Biochemist: The target is the endoribonuclease YbeY: MTISASNIEIQSVHRIPKSVSEDFIKDAILIAYNESRRVYDFDVSVNVRIVGIDEGTEINKEFKQKDAPTNVLAFVGDPDKENDLGIDAPSLGDIVVCYPVVEKESDELKKRVEYHFVNMIIHGFLHLMGYDHQDDQQEHEMNELTNKVLRSMMS

The starting minibinder is: MNISERKFKFLYGKKIGELIYLGSRMLESLEKYRKRIAELEKENPKSEEERKELKELKKKLKKLEKKFEELKEEMEENGALEIFLKLQ

This is the structural model for those sequences.
């Protein structure tokens, strides 16, 4: 496996559910990577940042030109370029999760917040791995993979 | 393009920002390789796995040192080197 827990950085600048440890988040990402169609033959890294409304709105405005926060954003890196330069653990990119938005959505959808939160992280990670959801087939594939990851973590 | 690269490009323009981002990533990698090599060179005797790791790391370090010098030359040509050095 060309990603390890030491190459997954989690920056929780906003609170997250107490039942969701950093190790749990890292395990979700490790499983998602191993189940992905695209794996790298060199070690890679990823950064996860959990933010509140103010920072989430600022990031979405600055980088996506939207004046409102969203649940999750993915900023895709260029690991092949970094690898060619000899950079250690080339970056897959960044996942930004706006926790208050995720919390509100979980209430509206009648889902456990822990489940919805980890779902958003897996979804963001799959975007870094090149998955997309622009049509029903692509969306189905991402949802099936996300569900497979979550089932693996519950066993 | 990740957040760090986007921020450098916003502050310093596309070309200078890219060079500063890559330079920072290379410098972090150099420090990691050098530290690990120093740790492995203290081990005596070394396992076969440790000997293989040491050989591979020395090869990676030599390649990265060459690439980093090339990047610093490009930084100087584009006016990025002084900015990069200040940020370190």
């Amino acid at each position: 496996m060309t990603i390890s827990a030491s190459n997954i950085e989690i920056q929780s600048v906003h609170r997250i559910p107490k039942s969701v440890s950093e190790d749990f988040i890292k395990d979700a990402i490790l499983i998602a990577y191993n189940e992905s169609r695209r794996v790298y033959d060199f070690d890679v890294s990823v950064n996860v940042r959990i933010v509140g409304i103010d920072e989430g709105t600022e990031i979405n405005k600055e980088f996506k030109q939207k004046d409102a926060p969203t649940n999750v954003l993915a900023f895709v890196g260029d690991p092949d370029k970094e690898n060619d330069l000899g950079i250690d653990a080339p970056s897959l990119g960044d996942i930004v999760v706006c926790y208050p938005v995720v919390e509100k959505e979980s209430d509206e959808l009648k889902k456990r917040v822990e489940y919805h939160f980890v779902n958003m992280i897996i979804h963001g990670f799959l975007h870094l791995m090149g998955y997309d959801h622009q049509d029903d087939q692509q969306e189905h594939e991402m949802n099936e993979l996300t569900n497979k990851v979550l089932r693996s973590m519950m066993s | 393009m990740n957040i760090s690269e986007r921020k450098f490009k916003f502050l310093y323009g596309k070309k200078i920002g890219e060079l500063i981002y890559l330079g920072s990533r290379m410098l972090e990698s150099l420090e990691k390789y050098r530290k690990r090599i120093a740790e492995l060179e203290k081990e005596n005797p070394k396992s076969e796995e440790e000997r293989k790791e040491l050989k591979e790391l020395k090869k990676k370090l030599k390649k990265l040192e060459k690439k980093f010098e090339e990047l610093k030359e490009e930084m100087e040509e584009n006016g990025a080197l002084e900015i990069f050095l200040k940020l370190q």

Structural biologist: Every structure and outcome here is a computed prediction, with no binding measured.

Biochemist: What verdict would you give aspartate in place of the binder's Arg6, with glutamate in place of Lys7?

Structural biologist: Unfavourable; predicted binding goes down. Both first-helix positions keep their contacts, Asp6 with the target's Phe63 and Phe75, and Glu7 faintly with Phe63, but the binder's Met1 and Ile3 lose backbone hydrogen bonds. Two new negative charges may suit this acidic surface poorly. The starting design remains the template, the best so far, on which the next candidate is built.

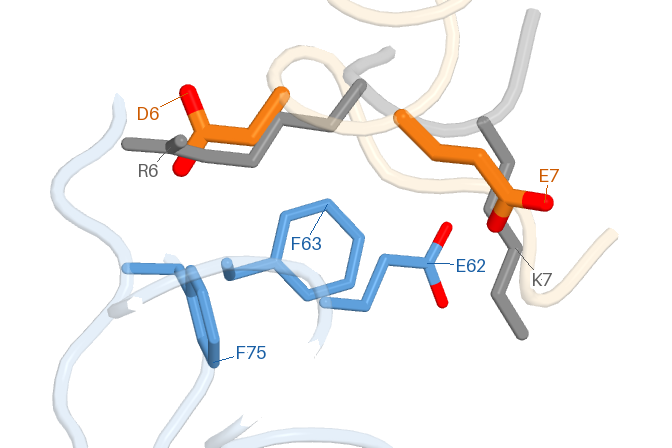
Aspartate and glutamate in place of Arg6 and Lys7, with old side chains gray, new ones orange, and target Glu62, Phe63 and Phe75 blue. Dashes in these pictures mark polar contacts in a single prediction; a bond that most other predictions lack is treated as absent in the text.

Biochemist: Could aspartate in place of Asn2, phenylalanine in place of Leu22 and proline in place of Arg25 cost the binder some grip?

Structural biologist: Yes, the modelled grip loosens greatly. Arg25, in the second helix, forms a salt bridge with the target's Glu82 and a hydrogen bond to its Ala89 backbone. Proline does neither and tends to disrupt helices. Phe22's added contacts with target Lys81 and Glu82 apparently cannot compensate.

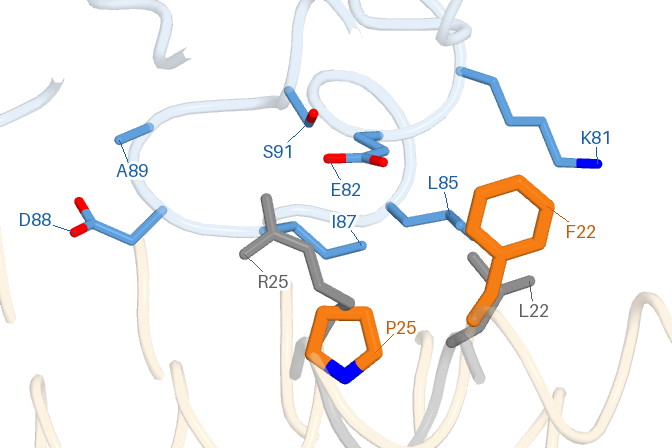
Proline and phenylalanine in place of Arg25 and Leu22, near target Lys81, Glu82, Leu85 and Ile87.

Biochemist: Does a candidate with threonine in place of Ser29 and arginine in place of Lys32 bind better or worse than the template?

Structural biologist: Neither; it is predicted to be about the same, so the template stays. Threonine preserves serine's hydrogen bond to the target's Asp88 backbone, and arginine preserves lysine's salt bridge with that residue.

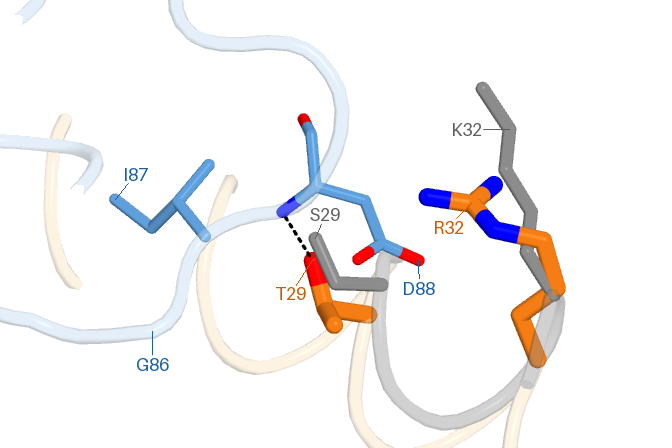
Threonine and arginine in place of Ser29 and Lys32, near target Ile87 and Asp88.

Biochemist: Is binding diminished with methionine in place of Phe10 and tryptophan in place of Tyr33?

Structural biologist: No; predicted binding is enhanced, and this becomes the template. Phe10 has no steady contact, whereas flexible methionine settles against the target's Glu62 and Phe63. Trp33 still rests on target Asp88 and now hydrogen-bonds to it, replacing tyrosine's bond to the Gly86 backbone. Either mutation could be responsible.

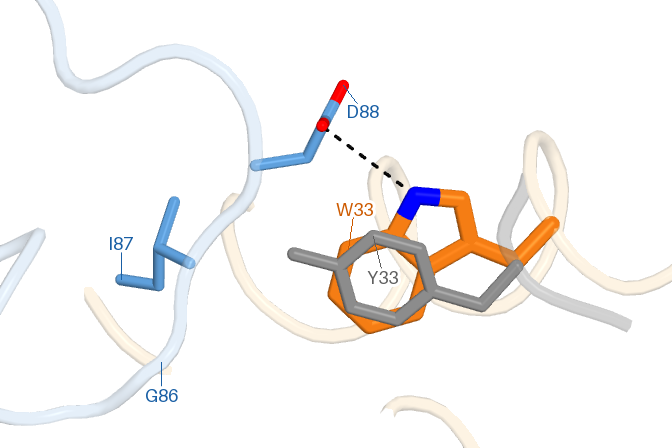
Tryptophan in place of Tyr33, near target Gly86, Ile87 and Asp88.

Biochemist: How would you judge valine in place of Asn2, isoleucine in place of Leu22 and glycine in place of Arg25?

Structural biologist: Very unfavourably; computed binding falls sharply. Ile22 still meets the target's Leu85, but glycine gives up the bonds to its Glu82 and Ala89 and may weaken the helix. Val2 loses a backbone hydrogen bond with target Val76, and the binder shifts.

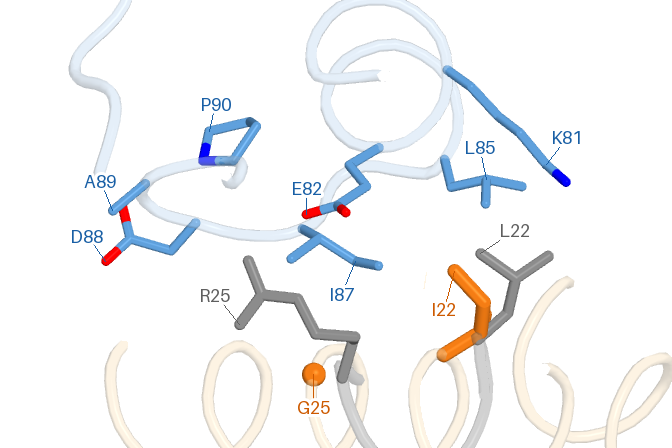
Glycine and isoleucine in place of Arg25 and Leu22, near target Glu82, Leu85 and Ile87.

Biochemist: Could phenylalanine in place of Glu5 and valine in place of Lys7 weaken the grip?

Structural biologist: Yes, the predicted grip loosens. Neither position does more than graze the target, before or after, so their contacts don't explain it. Nearby, the binder's Met1 and Ile3 lose contacts with target Phe75, Val76 and Asp94.

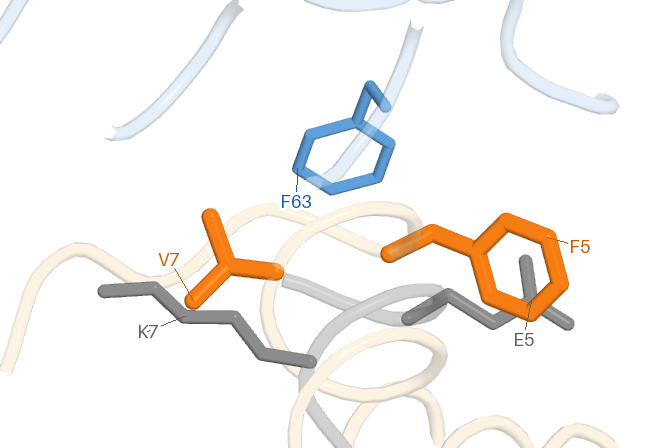
Valine and phenylalanine in place of Lys7 and Glu5, with target Phe63.

Biochemist: Suppose I order phenylalanine in place of Met1, glutamate in place of Asn2 and histidine in place of Trp33. Better or worse?

Structural biologist: Worse; expected binding drops. The binder moves, and its first two residues lose their backbone pairing with the target's Val76. The smaller histidine only brushes target Asp88, so losses at either site may contribute.

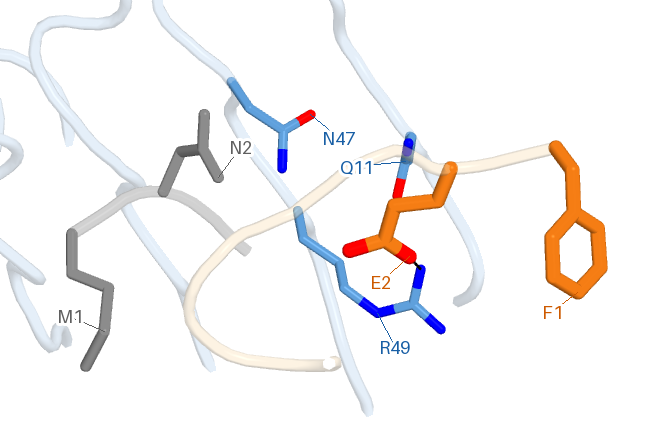
Glutamate and phenylalanine in place of Asn2 and Met1, near target Gln11, Asn47 and Arg49, with the old binder overlaid on the new pose.

Biochemist: Is binding reduced with tyrosine in place of Arg6 and aspartate in place of Arg25?

Structural biologist: Yes, greatly, in the prediction. The binder repositions, and Tyr6 additionally reaches the target's Ile59, Asp94 and Val96. However, Asp25 puts a negative charge beside target Glu82, probably turning a salt bridge into repulsion.

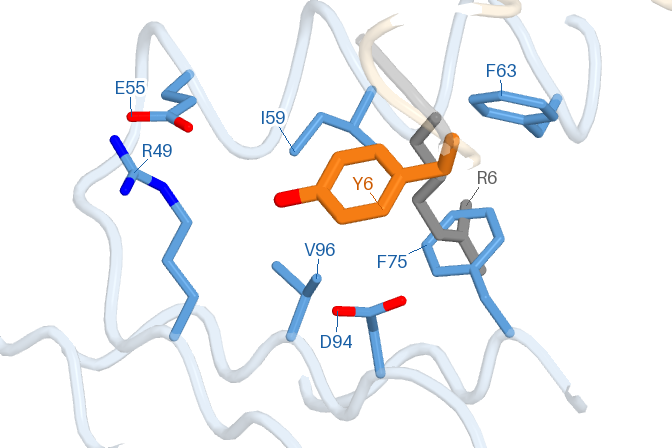
Tyrosine in place of Arg6, near target Ile59, Phe63, Phe75 and Asp94, with the old binder overlaid on the new pose.

Biochemist: What is your verdict on proline in place of Ser4, valine in place of Lys7 and isoleucine in place of Leu64?

Structural biologist: Favourable; predicted binding goes up, and all three enter the template. Pro4, in the opening loop, lies against the target's Asp94, which serine only skims. Val7 makes no steady contact, and Ile64 meets target Gly86 as leucine does. The binder shifts, giving up contacts from Met1 and Ile3, while Arg6 gains a salt bridge with target Asp94 and packing against Ile59 and Val96. That exchange plausibly explains the gain, though no single mutation can take credit.

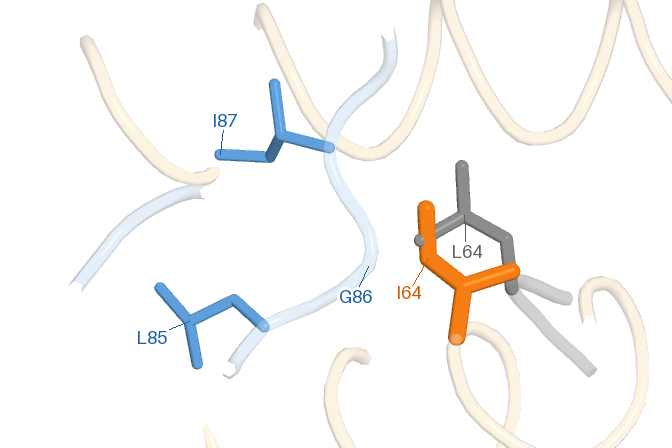
Isoleucine in place of Leu64, near target Leu85, Gly86 and Ile87.

Biochemist: Might glutamine in place of Ile3 and phenylalanine in place of Glu5 cost some grip?

Structural biologist: No, the modelled grip stays about as before, and the template is kept. Neither position steadily touches the target in this pose, with old or new side chains.

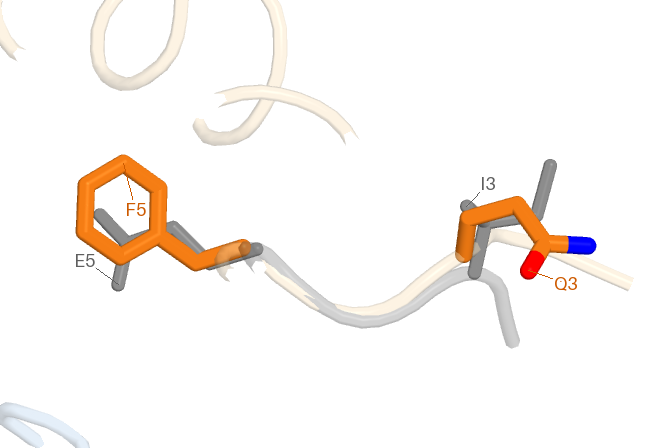
Glutamine and phenylalanine in place of Ile3 and Glu5, with no target residue close enough to draw.

Biochemist: Is binding better or worse with arginine in place of Pro4 and valine in place of Leu22?

Structural biologist: Worse; computed binding drops. Val22 still touches the target's Leu85, but Arg4 leaves its Asp94. The binder's Met1 and Ile3 regain their earlier contacts while Arg6 loses its salt bridge and extra packing, suggesting that proline helps position Arg6.

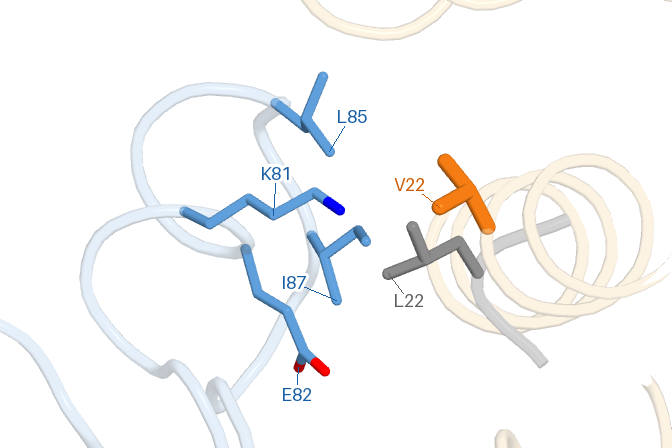
Valine in place of Leu22, near target Glu82, Leu85 and Ile87.

Biochemist: Does binding diminish with phenylalanine in place of Glu5, aspartate in place of Phe8 and tyrosine in place of Asn78?

Structural biologist: Yes, it is predicted to. Phe5 gains contact with the target's Arg49 and Asp94, while the binder's Pro4 comes off Asp94. Positions 8 and 78 have no steady target contact either way, so the cause is unclear.

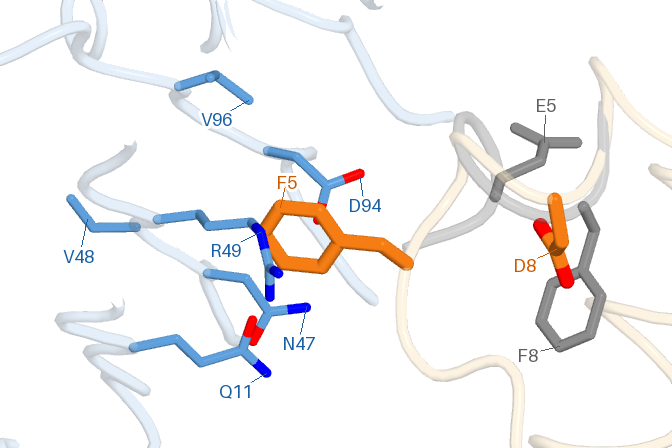
Phenylalanine and aspartate in place of Glu5 and Phe8, with target Arg49 and Asp94, and the old binder overlaid on the new pose.

Biochemist: How do you rate histidine in place of Arg6, tyrosine in place of Glu18 and isoleucine in place of Arg25?

Structural biologist: Very unfavourably; modelled binding falls steeply. Salt bridges with the target's Asp94, Lys81 and Glu82, respectively, disappear. His6 hydrogen-bonds to Asp94 and Ile25 rests against Glu82 and Ile87, but these seem poor substitutes for paired charges.

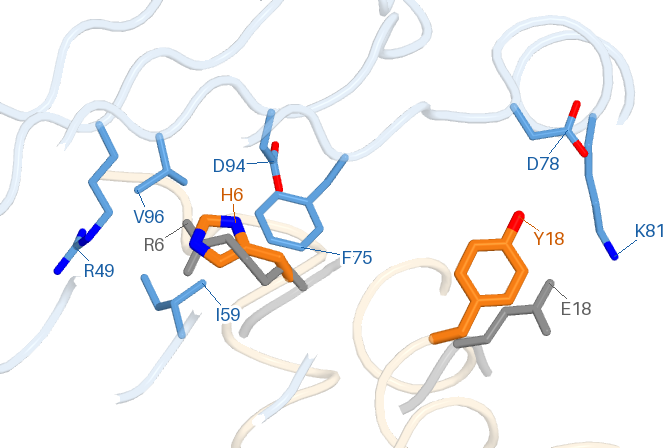
Histidine and tyrosine in place of Arg6 and Glu18, near target Phe75, Lys81 and Asp94.

Biochemist: Could the grip suffer with tyrosine in place of Arg6, glutamine in place of Met26 and valine in place of Lys32?

Structural biologist: Yes, the predicted grip loosens. Tyr6 keeps arginine's packing partners but cannot form a salt bridge with the target's Asp94, and Val32 loses the one with its Asp88. Gln26 trades packing against target Leu85 for a hydrogen bond to its backbone. Lost charge pairing is again a likely cause.

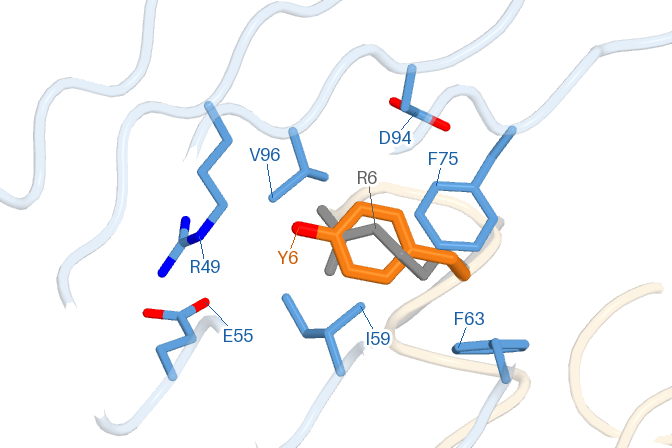
Tyrosine in place of Arg6, near target Ile59, Phe63, Phe75, Asp94 and Val96.

Biochemist: Would phenylalanine in place of Leu22, glutamine in place of Lys32 and leucine in place of Ile64 bind better or worse?

Structural biologist: Far worse; expected binding drops heavily. Gln32 loses the salt bridge with the target's Asp88, while Leu64 still meets its Gly86. Bulky Phe22 spreads onto target Lys81 and Glu82, perhaps driving the accompanying shift, which breaks Pro4's contact and Arg6's salt bridge with target Asp94.

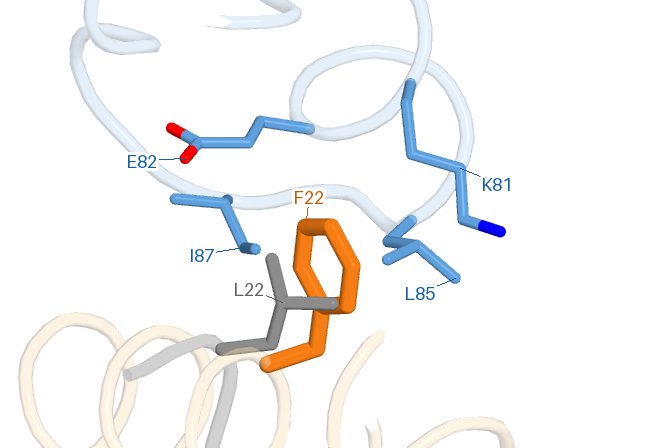
Phenylalanine in place of Leu22, near target Lys81, Glu82 and Leu85.

Biochemist: Which candidate is best overall?

Structural biologist: The one carrying Pro4, Val7, Met10, Trp33 and Ile64. It is predicted to bind far better than the starting design, with a confidently modelled interface: MNIPERVFKMLYGKKIGELIYLGSRMLESLEKWRKRIAELEKENPKSEEERKELKELKKKLKKIEKKFEELKEEMEENGALEIFLKLQ

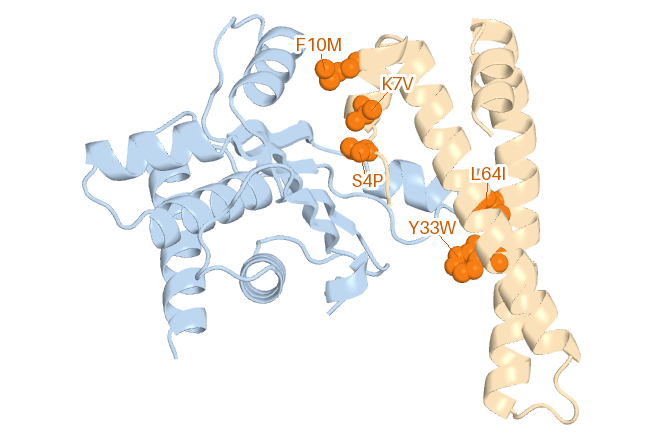
The final complex, with the target pale blue, the binder pale orange and side chains that differ from the start as orange spheres.

Biochemist: What does this target want from a binder?

Structural biologist: The predictions favour positive side chains facing its acidic residues, supported by hydrophobic packing. In the binder's first helix, Arg6 pairs with target Asp94 and lies against Ile59, Phe63, Phe75 and Val96. Rigid Pro4 may help seat it, and flexible Met10 covers the target's helix around Glu62 and Phe63.

In the second helix, the binder's Arg25 pairs with target Glu82, lysine or arginine at 32 with target Asp88, and acidic Glu18 with target Lys81. Nonpolar Leu22 and Met26 cover the target's Leu85, while a small hydroxyl side chain at 29 and Trp33 meet its Asp88.

Because the mutations come in groups, individual effects remain inferences. Still, the predictions argue against acidic residues at 6 or 25, uncharged ones at 6 or 32, and phenylalanine at 22. Above all, they favour keeping Arg25, since every candidate without it fares far worse.